# A nanobody on the strands and helix of a DUF2750 protein

The surface this nanobody covers, on a DUF2750 domain-containing protein from Methylomonas, combines an exposed strand edge with a neighbouring helix. The strand offers backbone hydrogen bonds, nonpolar side chains lie between strand and helix, and charged and polar groups surround them.

Target sequence: MSDEDLLEYFMYRIVEMDEVWGLKESRQWILRVVDGHETLPVWPYRRYADEAAVGDWENMIGVAETLDFFMYQVLNKLTAQGVLVEIMPRKAAAGCLISPQRLFNFLEGMRESRDFVLDD

Starting nanobody: EVQLVESGGGLVQPGGSLRLSCAASGFTFSDYFMSWVRQAPGKGLEWIGRIYSPALTFYNPSLKSLVTISRDNSKNTLYLQMNSLRAEDTATYYCAKGGLVVGNVILMNLGMDYWGQGTTVTVSS

All structures and changes in binding described here come from computation, not from measurement. Residues are numbered sequentially along each chain, without an antibody numbering scheme.

At the start, Ile106 and Met108 of the binder's CDR3 loop pair their backbones with target Leu31 and Trp29, while binder Leu107 and Leu110 add side-chain packing. In CDR2, Arg50 forms a salt bridge with target Glu38. Each candidate is made from, and compared with, the best design so far, called the parent.

## CDR3 beside the helix

The G111D candidate is predicted to bind more tightly than the start and becomes the parent. The glycine's backbone hydrogen bond to target Lys77 is lost, but binder Leu110 now bonds to that lysine and rests against it. The aspartate lies near target Glu65, a like charge, so any benefit may come indirectly, from a resettled loop.

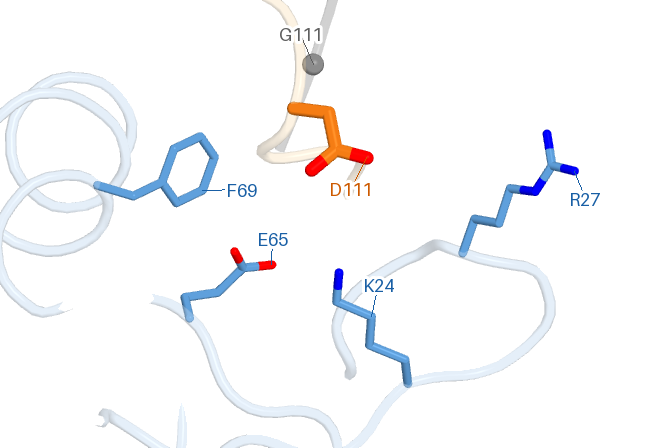
G111D with target Lys24, Arg27, Glu65 and Phe69; the old side chain is gray, the new one orange and target residues blue. Each close-up shows one of several predicted models, with close polar atoms joined by dashes; a bond that most other predictions lack is treated as absent in the text.

N109D scores level with the parent and is not kept. The asparagine only grazes target Gln28, whereas the aspartate makes a backbone hydrogen bond to target Lys77, as does binder Met112. Binder Leu110 loses contact with target Leu78, which may offset these gains.

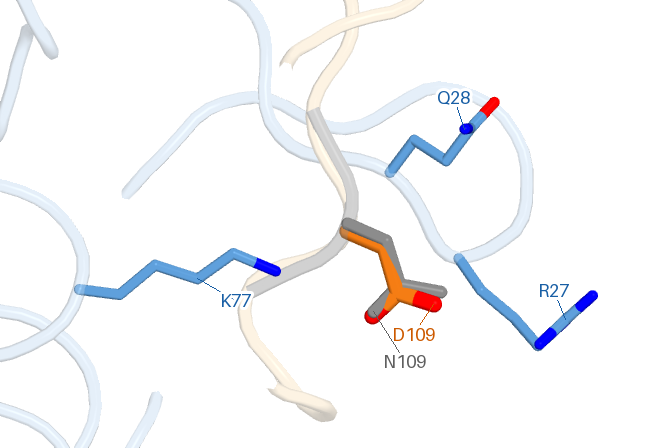
N109D with target Arg27, Gln28 and Lys77.

## CDR2 and the centre of the interface

F58Y leaves predicted binding essentially unchanged, and the parent stands. Tyrosine lies against target Gly36, which phenylalanine hardly reaches. At target Glu38, a salt bridge from binder Arg50 is gained and a hydrogen bond from binder Tyr52 is lost.

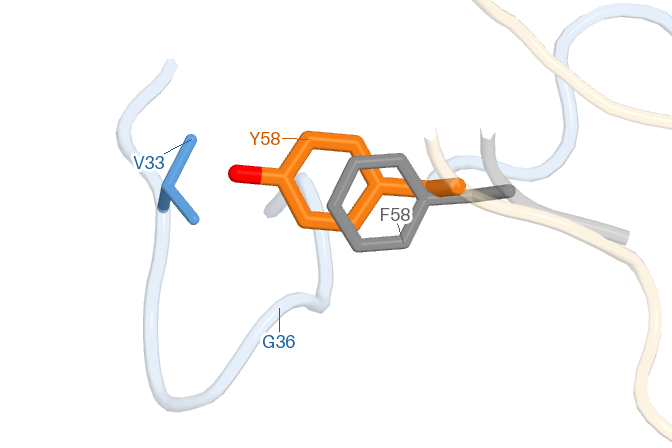
F58Y with target Val33 and Gly36.

F58N scores above the parent and is carried forward. Asparagine, like phenylalanine, only brushes target Gly36, and the shifts elsewhere match those seen with tyrosine, including the Arg50 salt bridge. The contacts therefore do not explain the gain, though a smaller side chain may suit this edge.

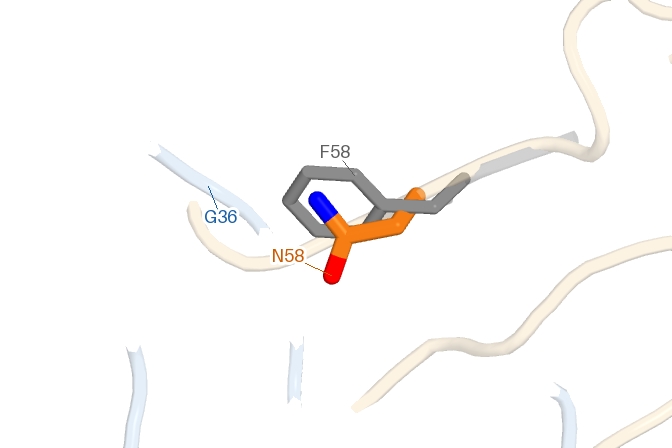
F58N with target Gly36.

Combining R50Q, A96Q, M108Q and L110N gives a candidate that scores far below the parent. The nanobody adopts a different pose, in which its Gln50 and Gln96 have no steady partner and the salt bridge to target Glu38 is gone. Binder Gln108 still pairs with the strand, but Asn110 trades packing against target Trp29, Leu40, Lys77 and Leu78 for a hydrogen bond to target Glu25. Lost charge pairing and nonpolar burial are plausible causes, though no mutation can be singled out.

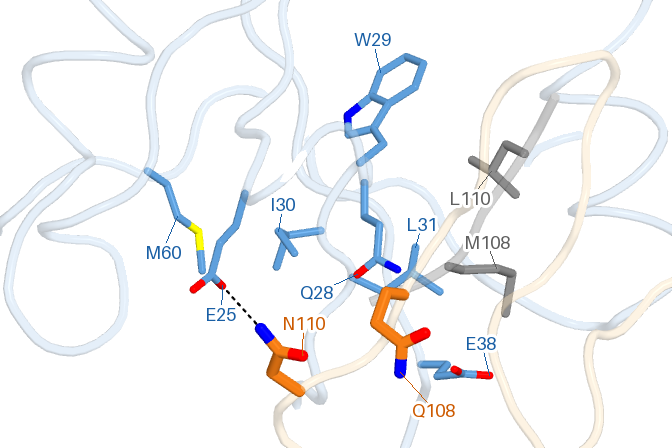
M108Q and L110N with target residues including Glu25, Gln28, Trp29 and Leu31.

With Y52F, the prediction is about the same, and tyrosine stays. Neither ring holds a steady contact with the target in this parent, so the hydroxyl appears dispensable.

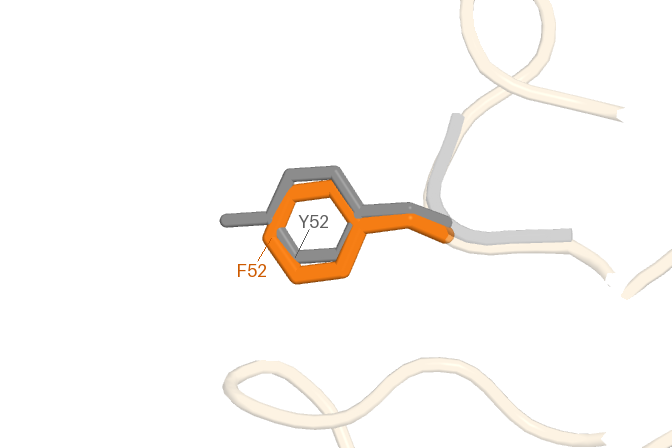
Y52F, with no target residue near enough to draw.

## Around the target's strands

Together, L56N, T57I, G99S and N109D are predicted to tighten binding, and all four pass into the parent. Binder positions 56 and 57 have no steady target contact before or after. Ser99 gains a hydrogen bond to target Glu38, while the backbones of binder Asp109 and Leu110 bond to target Lys77 and Gln73. The serine is an attractive explanation, since N109D alone is neutral in an earlier parent, but no candidate isolates G99S.

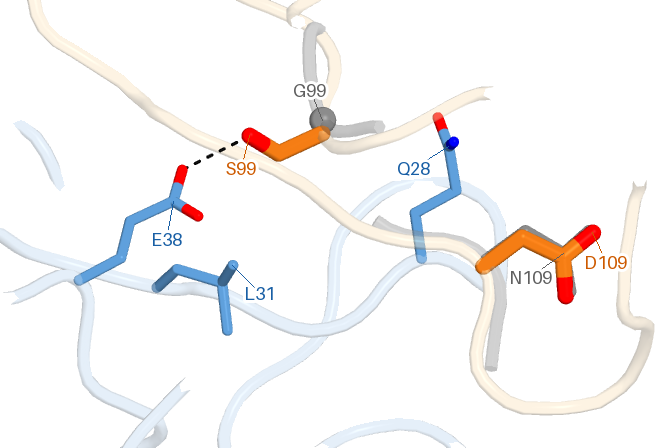
N109D and G99S with target Gln28, Leu31 and Glu38.

The CDR1 mutation F33W scores below the parent. Either ring makes only glancing contact with target Glu38, but with tryptophan, binder Arg50 loses its hydrogen bonds to the backbone of target Gln81 and Gly82. The larger ring may disturb the arginine's placement.

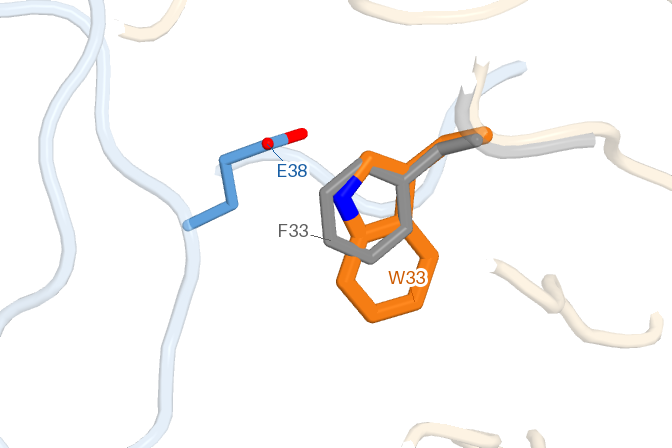
F33W with target Glu38.

The M108H candidate is predicted to bind far more weakly. Backbone pairing with target Trp29 and contact with target Leu31 survive, but methionine's packing against target Lys77 and Gln81 does not. A rigid, more polar ring seems unable to span strand and helix as the flexible methionine does.

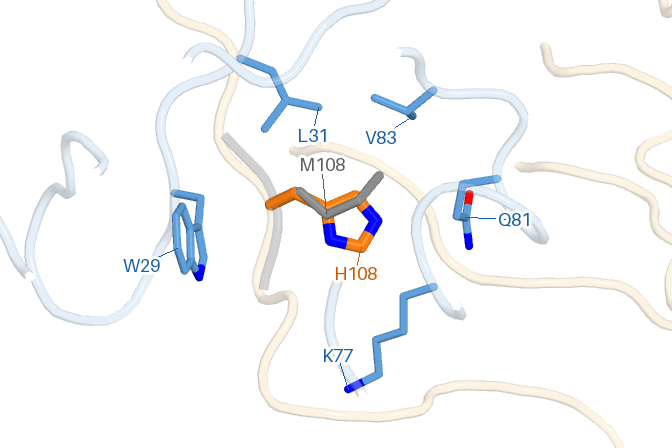
M108H with target Trp29, Leu31, Lys77, Gln81 and Val83.

S99Y weakens predicted binding. Tyrosine keeps a hydrogen bond to target Glu38 and adds packing there and on target Leu31. However, binder Arg50 no longer rests against Glu38, nor binder Leu107 against target Ile30, suggesting that the ring gains its contacts at its neighbours' expense.

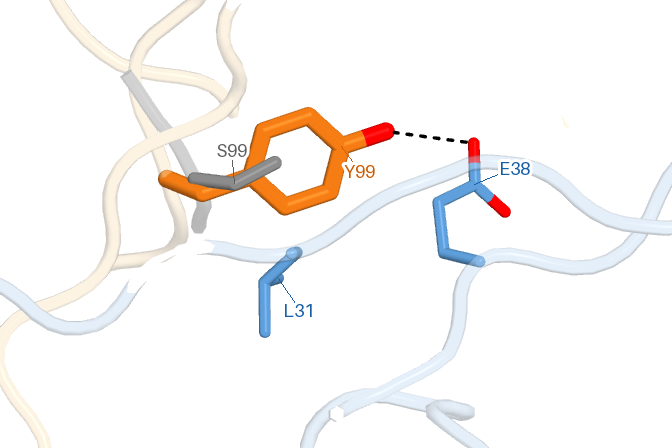
S99Y with target Leu31 and Glu38.

L107D scores far below the parent. Leucine lies across target Gln28 and Ile30, whereas the aspartate candidate cannot be placed reliably on the target. Putting a charge on this partly nonpolar patch probably removes packing and adds the cost of stripping water from a carboxylate.

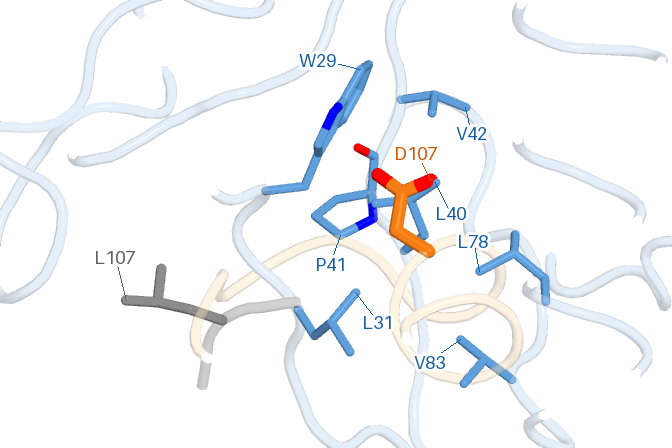
L107D laid onto the parent's pose, with target residues including Trp29, Leu31, Leu40 and Leu78.

## The helix end and the rim

A candidate carrying S35R, G98D, D109S and D111G is predicted to bind far more weakly. In the parent, Ser35 hydrogen-bonds to target Gln81, Gly98 just reaches the same residue, and the Asp109 backbone bonds to target Lys77. No trustworthy pose emerges for the candidate. Crowding near Gln81 and reversal of the earlier G111D gain could both contribute, but their effects cannot be separated.

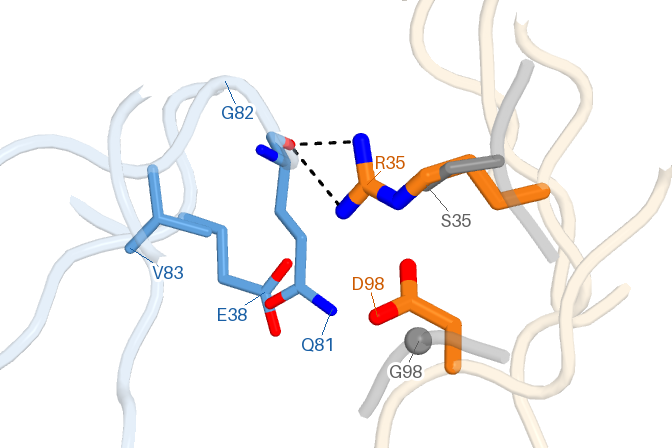
S35R and G98D with target Glu38, Gln81, Gly82 and Val83.

N58S makes no appreciable difference to the prediction, so asparagine remains. Both side chains merely skim target Gly36, consistent with a rim position that accepts small polar residues without needing a specific bond.

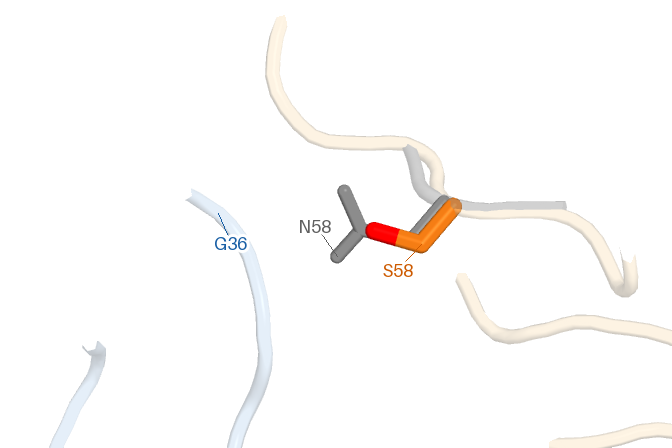
N58S with target Gly36.

A96H falls far below the parent in score. Alanine scarcely meets target Gln81, while histidine presses against both Ala80 and Gln81. Binder Ser35 and Lys97 lose their hydrogen bonds to that glutamine, and binder Trp47 leaves Ala80. Although new bonds appear elsewhere, the added bulk seems to spoil the fit around the helix end.

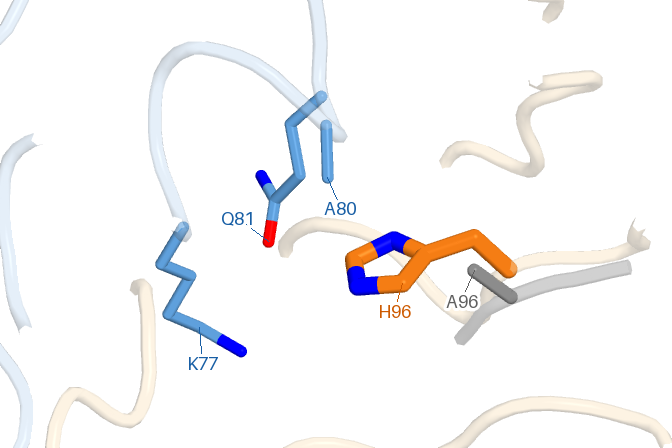
A96H with target Lys77, Ala80 and Gln81.

## Along the CDR3 contact face

For M108A, predicted binding is far weaker. Alanine retains backbone pairing with target Trp29 and contact with Leu31, but no longer reaches target Lys77 or Gln81, and the bonds from binder Ser35 and Lys97 to Gln81 disappear. Histidine loses the same helix packing, which supports the inference that methionine's reach matters.

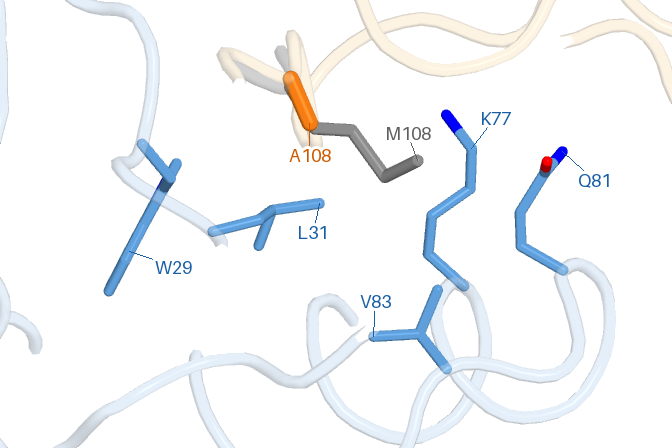
M108A with target Trp29, Leu31, Lys77, Gln81 and Val83.

The combination of F33K, I106F, L107W and D111I scores far below the parent. Binder Ile106 and Leu107 normally fit against target Gln28, Ile30 and Leu31, and aromatic replacements may be too bulky there. The candidate's position is too uncertain to confirm this, and the mutations at 33 and 111 may matter as much.

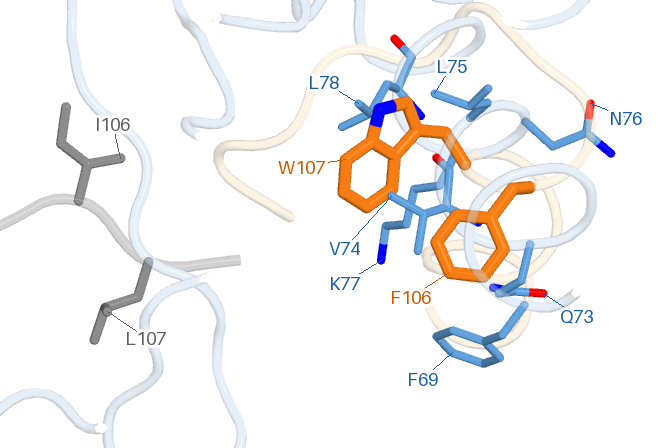
I106F and L107W laid onto the parent's pose, with target Phe69 and Gln73 through Leu78.

Introducing S99F, L107I, D111K and D113S together greatly weakens predicted binding. The mutations remove the hydroxyl that bonds to target Glu38, reshape the side chain lying on target Gln28 and Ile30, and make the loop more positive. Lysine might seem a natural partner for target Glu65, but there is no dependable pose in which to judge this or to apportion the loss.

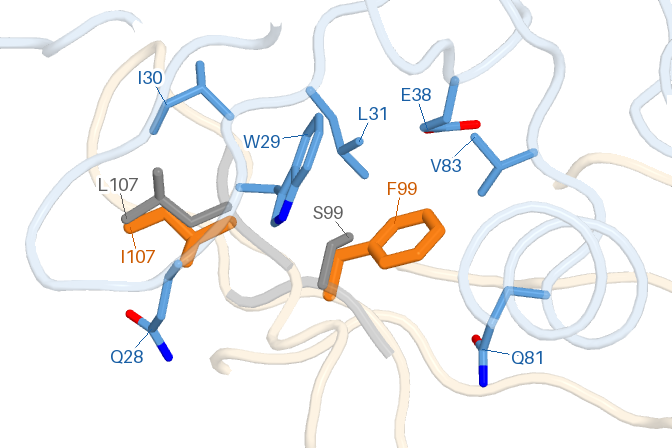
L107I and S99F with target residues including Gln28, Ile30, Leu31 and Glu38.

D111E scores on a par with the parent, which keeps its aspartate. The longer glutamate reaches target Phe69 while remaining near the like charge of target Glu65, and the added contact brings no evident benefit.

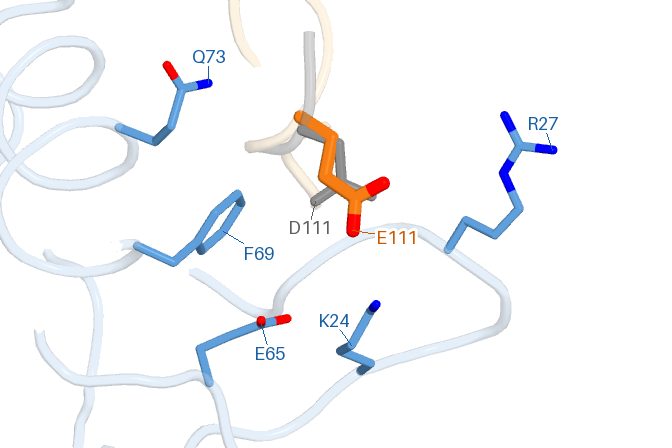
D111E with target Lys24, Arg27, Glu65, Phe69 and Gln73.

## The whole interface

The best design is the parent carrying L56N, T57I, F58N, G99S, N109D and G111D. It is predicted to bind far more tightly than the start, and its interface is modelled with confidence.

Final sequence: EVQLVESGGGLVQPGGSLRLSCAASGFTFSDYFMSWVRQAPGKGLEWIGRIYSPANINYNPSLKSLVTISRDNSKNTLYLQMNSLRAEDTATYYCAKGSLVVGNVILMDLDMDYWGQGTTVTVSS

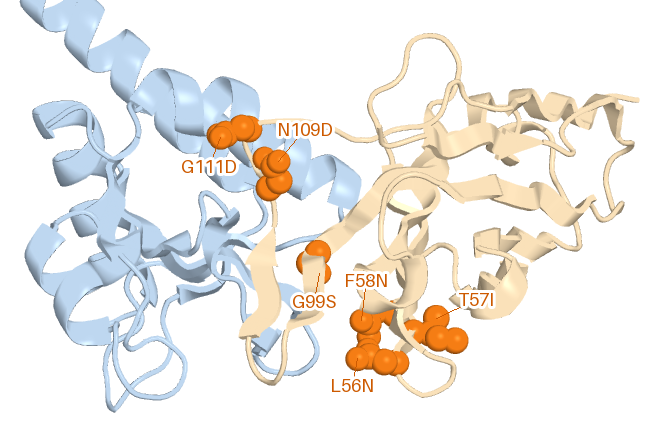
The final complex, with the target pale blue, the binder pale orange and side chains that differ from the start as orange spheres.

The predictions favor a binder whose CDR3 pairs with the strand edge at target Trp29 and Leu31 and covers the adjoining surface with aliphatic side chains: Ile106, Leu107, Met108 and Leu110. Single mutations support this most directly at 107, where aspartate is very costly, and at 108, where a long, flexible, nonpolar chain reaches from strand to helix.

Around this core, the favored design places Arg50 and a small hydrogen-bonding Ser99 at target Glu38. It holds the helix end at target Ala80 and Gln81 with Ser35, Trp47 and the Lys97 backbone, leaving room with a small Ala96. At the rim, the predictions favor a small polar residue at binder position 58 and accept either acid at 111, despite the nearby target Glu65.

They disfavor shortening the nonpolar core or making it polar, and adding bulk at binder positions 33, 96 or 99. On this surface, a larger side chain that gains contacts while displacing established ones is generally predicted to bind more weakly.